Design review of a minibinder against a nuclear transport factor 2 family protein

The target was a nuclear transport factor 2 family protein from a Deltaproteobacteria bacterium.

Target sequence: MNPRKKKPLDRSRQVRSTSEVFQDHLQKRKASALEEDIQDNYDENIVLLTCIGIYRGHDGVRESAKVLTESLPNSDFEYYNELVDGEFAFLEWRAFSDHKEVKEGADSFVIRGGKIVAQSIHYKVHPRTD

Starting binder: MKKLKDLKDDDIVTRKELEELFLQYIAIQHKEDKKRGKLKSKGPSYSEEENKKMIKELRELLDKAQTEPISKSEAIIIMDALYNRVSKELNQ

All structures and outcomes here came from comparing computed predictions, and none was measured.

In round 1, the predicted change in binding for Q29M with P69K was a decrease. The binder's Gln29, in helix 1, had grazed target Lys100, whereas Met29 made no lasting contact, and neither residue at loop position 69 made one. Elsewhere, binder Tyr25, Arg36 and Thr67 lost their contacts with target Lys100, His99 and Ile52, respectively, suggesting an indirect effect. Both mutations were dropped.

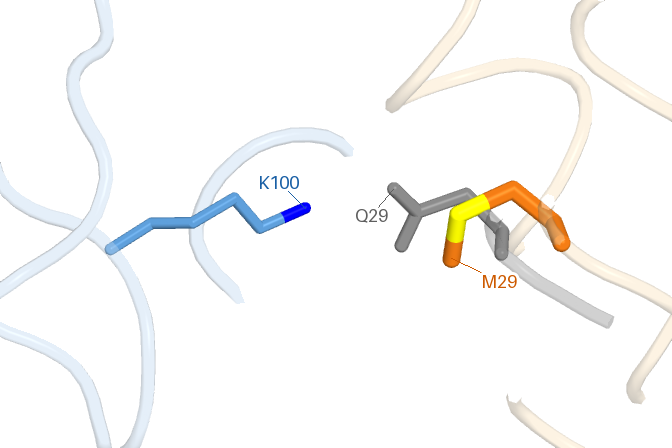
Q29M beside target Lys100, with the old side chain in gray, the new one in orange and the target residue in blue. In every panel, a dashed line is a polar contact in that particular model; some don't hold up in repeat predictions, and the text doesn't count them.

In round 2, R36K, E74G and N91E left the binder with a tighter predicted hold on the target. Binder Glu74, in helix 3, had rested against target Cys51. Glycine only brushed Cys51 and Ile52, and binder Ile70 now settled against Ile52. Removing a charged side chain may have suited this nonpolar target loop, though the mutations were not tested separately. Binder position 36 lost its contact with target His99, Tyr25 lost its hydrogen bond to target Lys100, and position 91 stayed out of contact. This variant became the running best.

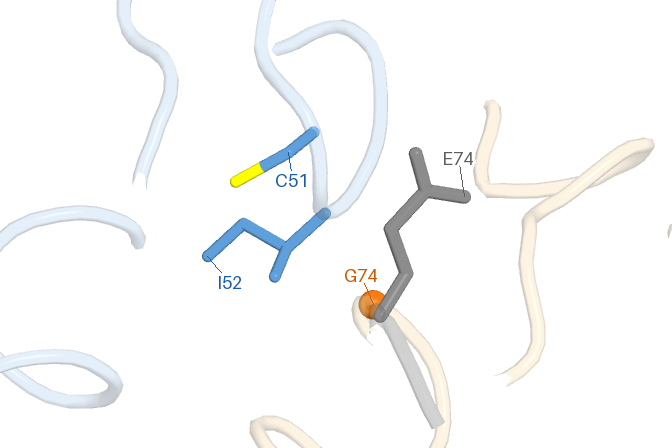
E74G beside target Cys51 and Ile52.

In round 3, modelled engagement of the target by the I70Y, S73W and D80Y variant waned sharply. Binder Ile70 had lain against target Ile52 and Ser73 against target Lys124, while Asp80 formed a salt bridge with target Lys100. The variant could not be placed reliably, so its contacts were unknown. Three aromatic rings may have been too bulky for this face, and none was kept.

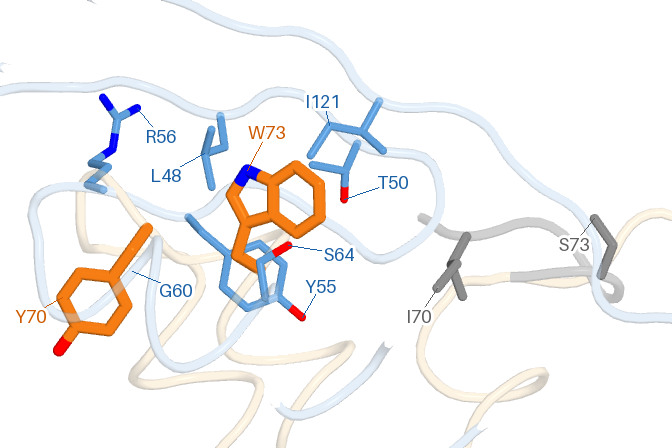
S73W and I70Y laid onto the earlier design's pose, with target residues including Leu48, Thr50, Tyr55 and Ile121.

For L61Q with S71T, in round 4, the computed result was an increase in binding. Binder Gln61, in helix 2, skimmed target Tyr55, Glu63 and Val67 as leucine had, and binder position 71 remained off the interface. The visible gain was binder Lys64 packing against target Glu63. A polar amide may have suited this partly charged edge, but the contacts did not establish that. Both mutations were carried forward.

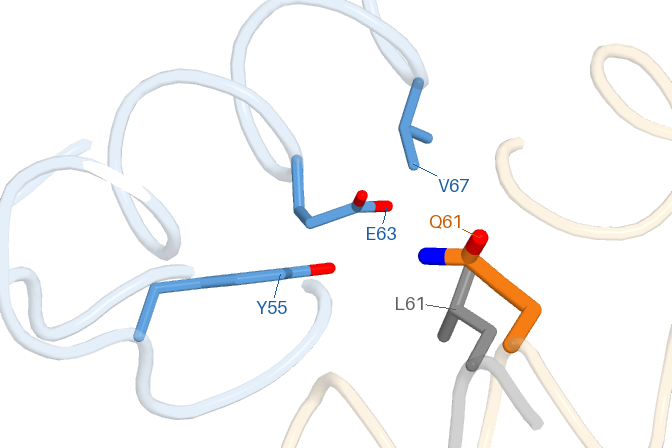
L61Q near target Tyr55, Glu63 and Val67.

In round 5, K64H and S73Q were predicted to leave the binder attached far less tightly. Binder His64 touched target Asp59 and Glu63 but lacked lysine's salt bridge to Glu63, plausibly because histidine is mostly uncharged. Binder Gln73 met target Lys124 as serine had, while binder Ala81 lost contact with target Ser71. The running best stood.

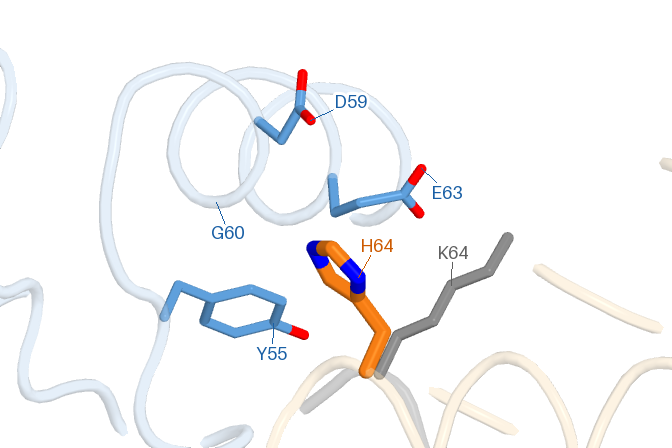
K64H with target Tyr55, Asp59, Gly60 and Glu63.

In round 6, predicted engagement by the G74V, A81L and N84K variant fell steeply. Binder Ala81 had nestled among target Val67, Glu70 and Ser71, Asn84 had hydrogen-bonded to the backbone of target Glu70, and Gly74 had lain close to target Cys51. No dependable binding arrangement emerged for the variant. Enlarging three side chains along helix 3 may have kept it from seating, and the mutations were discarded.

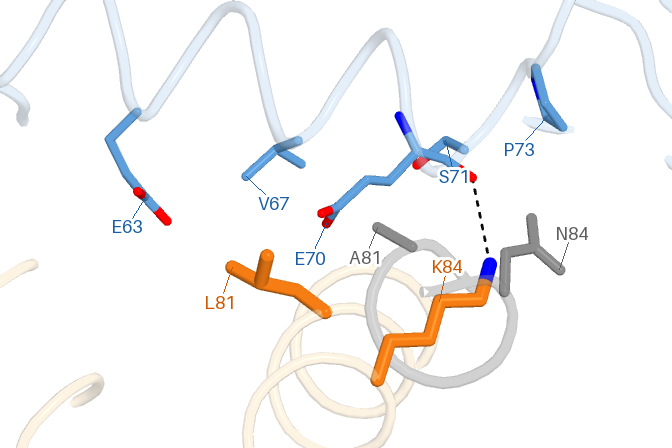
A81L and N84K with target Glu63, Val67, Glu70, Ser71 and Pro73.

In round 7, the modelled effect of E60K with G74E was a decrease in binding. Binder position 60 had no stable contact either way, and the restored Glu74 leaned on target Cys51 again. A salt bridge to target Lys124 passed from binder Asp9 to Asp10, and binder Gln61 and Ala65 gained contacts with target Tyr55 and Gly53. However, binder Lys64 lost its packing and salt bridge with target Glu63. That loss, or the charge returned beside a nonpolar loop, may have outweighed the gains. Neither mutation was retained.

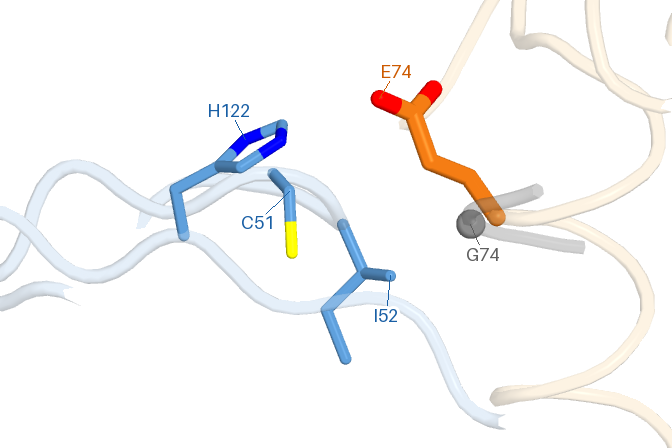
G74E beside target Cys51, Ile52 and His122.

In round 8, S73D and G74M left the binder with a much looser expected grip. Binder Ser73 had contacted target Lys124, and Gly74 had lightly touched target Cys51 and Ile52, but the variant's placement was too uncertain to assign new contacts. The result was consistent with a need for small residues in this stretch of helix 3. The running best was unchanged.

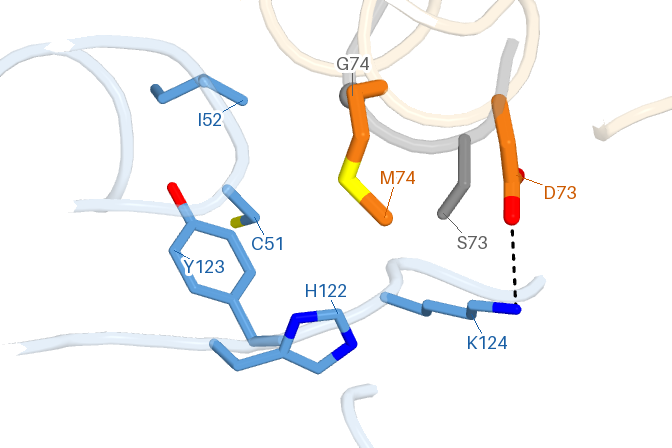
G74M and S73D with target Cys51, Ile52, His122, Tyr123 and Lys124.

In round 9, computed engagement by the M54F and D80N variant intensified. Binder position 80 traded its salt bridge with target Lys100 for hydrogen bonds to the backbone and side chain of target Ser71, which also gained a hydrogen bond from the backbone of binder Ile77. Unlike aspartate, the asparagine side chain can donate hydrogen bonds, which may explain the fit. Binder position 54 made no persistent contact before or after, although an indirect contribution remained possible. Both mutations joined the running best.

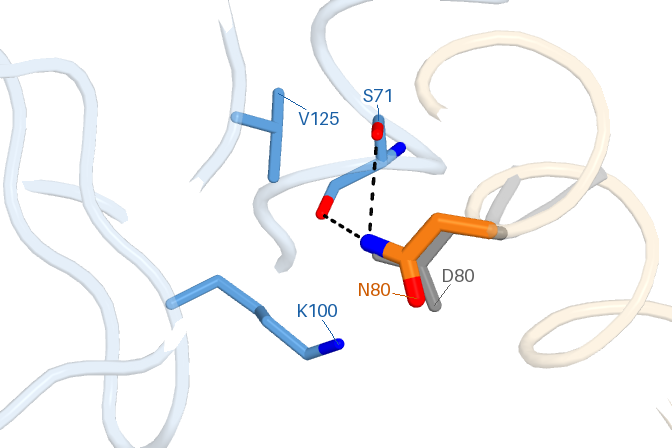
D80N with target Ser71, Lys100 and Val125.

For G74E, N80D and E91N, in round 10, the predicted change in binding was a large decrease. All three restored starting residues. Binder Glu74 met target Cys51, Asn91 stayed clear of the target, and Asp80 returned to target Lys100 as the hydrogen bonds from positions 77 and 80 to target Ser71 vanished. Backbone pairing with target Ile54 slipped from binder Gln66 to Ala65. New hydrogen bonds to target Tyr55 and Ile52 apparently did not compensate, and the variant was set aside.

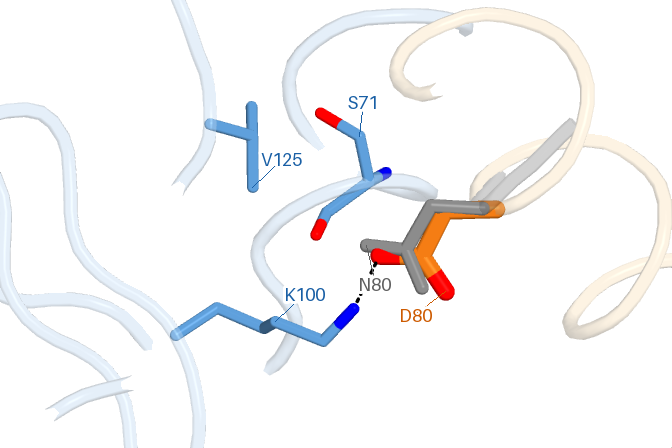
N80D with target Ser71, Lys100 and Val125.

In round 11, A65T, Q66E and G74N were modelled as making the binder hold on far less tightly. Binder Thr65 preserved the contact with target Tyr55, but Glu66 exchanged glutamine's backbone hydrogen bond and packing with target Ile54 for a salt bridge to target Arg56. Binder Asn74 pressed against target Cys51 and hydrogen-bonded to its backbone, while binder Lys64 stopped packing against target Glu63. Losing the backbone pairing or filling the space at position 74 could each have been costly. None of the three was kept.

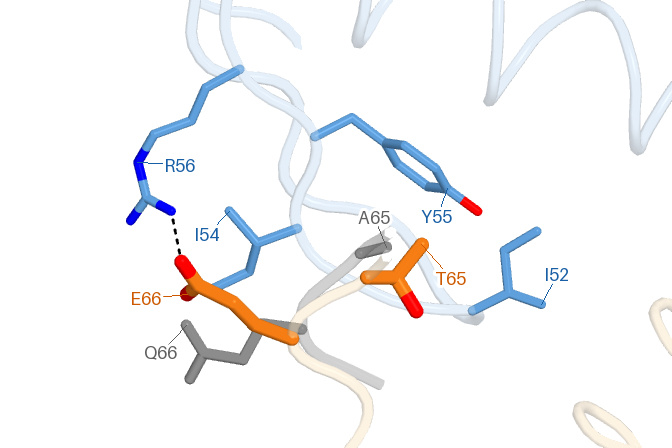
A65T and Q66E with target Ile52, Ile54, Tyr55 and Arg56.

In round 12, predicted engagement by the K64D and N80Y variant weakened greatly. Binder Asp64 put a negative charge beside target Glu63, where lysine had formed a salt bridge. Binder Tyr80 lay across target Ser71, Lys100 and Val125 without asparagine's hydrogen bonds. The binder shifted, and its Gln66 came away from target Ile54. Repulsion and bulk were both plausible causes, and the running best stood.

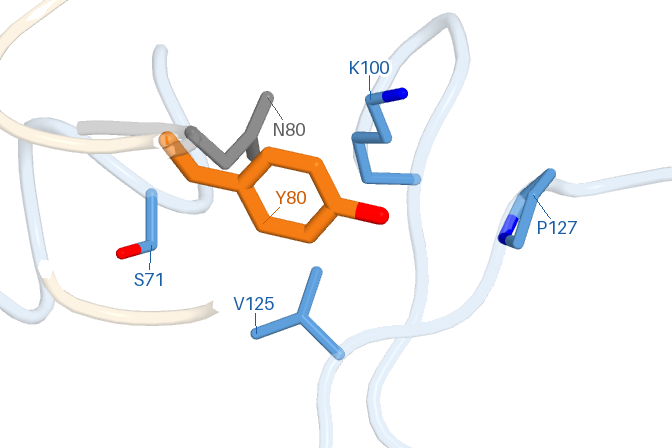
N80Y with target Ser71, Lys100, Val125 and Pro127.

In round 13, the computed effect of D9E, Q66A and I70L was reduced binding. Binder Glu9 kept the salt bridge to target Lys124 and added a hydrogen bond to target His126, and binder Leu70 met target Ile52 more fully than isoleucine had. Binder Ala66 retained the backbone bond to target Ile54 but lost the packing against it. That packing may have mattered, though the mixed contacts gave no clear explanation. The mutations were dropped.

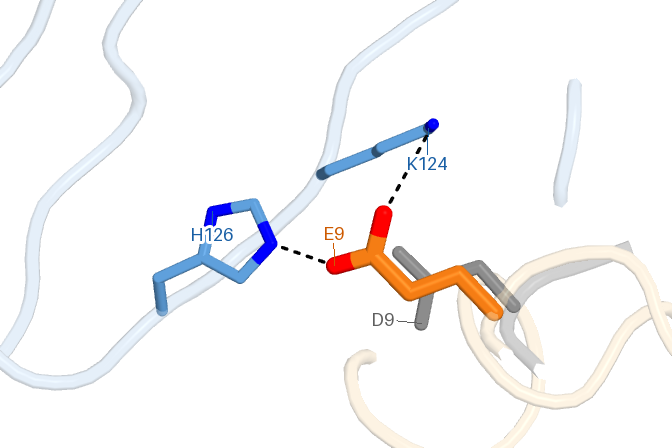
D9E beside target Lys124 and His126.

In round 14, Q61L and I77V left the binder less tightly bound in the prediction. Binder Val77 kept isoleucine's contacts with target Ile52, Tyr123, Val125 and Ser71, but, being one carbon smaller, may have filled this largely hydrophobic site less well. Binder Leu61 grazed only target Val67, where glutamine had also reached Tyr55 and Glu63. Either mutation could have been responsible, and neither went forward.

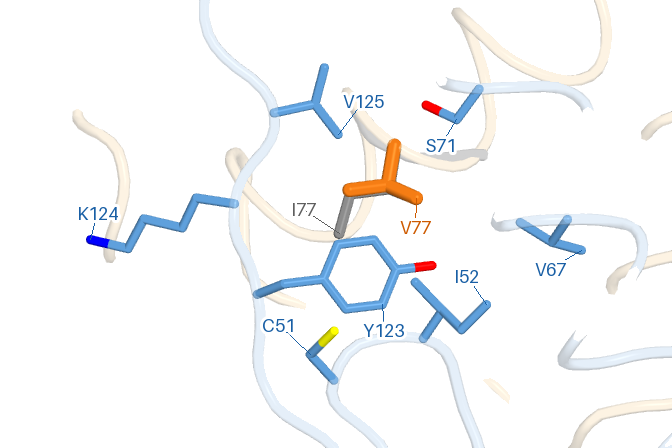
I77V among target residues including Ile52, Ser71, Tyr123 and Val125.

In round 15, modelled engagement by the K64R and T67S variant waned. Binder Arg64 kept the packing and salt bridge with target Glu63 and avoided lysine's closeness to target Lys66. Binder Ser67 hydrogen-bonded to the backbone of target Ile52, which threonine had only brushed. Both changes looked favorable locally, but binder Gln66 lost its hold on target Ile54 as the backbone pairing moved to Ala65, a possible source of the decline. The running best was retained.

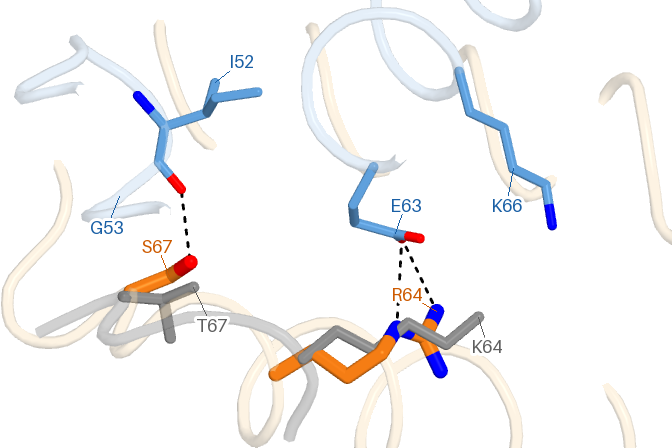
K64R and T67S with target Ile52, Gly53, Glu63 and Lys66.

For T14N with N80D, in round 16, the predicted change in binding was a decrease. Binder position 14 remained off the interface. Binder Asp80 touched target Ser71 and regained the salt bridge to target Lys100, but the hydrogen bonds to Ser71 disappeared, as did the one between binder Gln66 and target Ile54. Together with rounds 9 and 10, this suggested a preference for the neutral amide at position 80. Neither mutation was adopted.

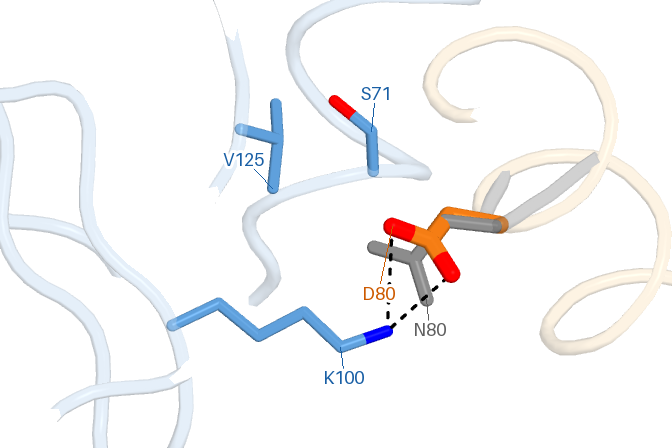
N80D beside target Ser71, Lys100 and Val125.

The best design overall came from round 9 and carried R36K, M54F, L61Q, S71T, E74G, D80N and N91E. It was predicted to bind far better than the start, with a confidently modelled interface.

Final binder: MKKLKDLKDDDIVTRKELEELFLQYIAIQHKEDKKKGKLKSKGPSYSEEENKKFIKELREQLDKAQTEPITKSGAIIIMNALYNRVSKELEQ

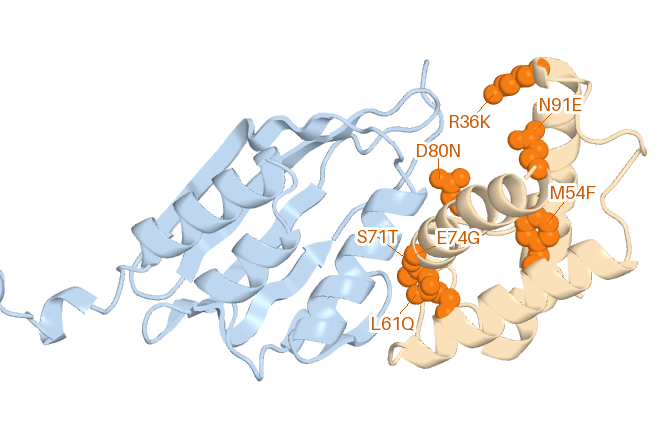
The whole final complex, with the target in pale blue, the binder in pale orange and the side chains that differ from the start as orange spheres.

The predictions favored an interface carried by binder helix 3, although every round combined mutations, so single-position preferences remained inferences. Hydrophobic Ile77 and Ile78 covered target Ile52, with Ile77 also reaching target Tyr123 and Val125. Small residues suited binder positions 73, 74 and 81. The amides of binder Asn80 and Asn84 hydrogen-bonded to target Ser71 and Glu70, respectively, and binder Arg85 paired with Glu70. Beyond that helix, the favored binder had Lys64 against target Glu63, Asp9 against target Lys124, Ala65 on target Tyr55, and Gln66 both packing and pairing backbones with target Ile54.

The predictions argued against added bulk at binder positions 73, 74 and 81, aspartate or tyrosine at 80, a smaller side chain at 77, replacement of Lys64, and changes that loosened Gln66 from target Ile54. An extra salt bridge or hydrogen bond was not in itself a sign of tighter predicted binding.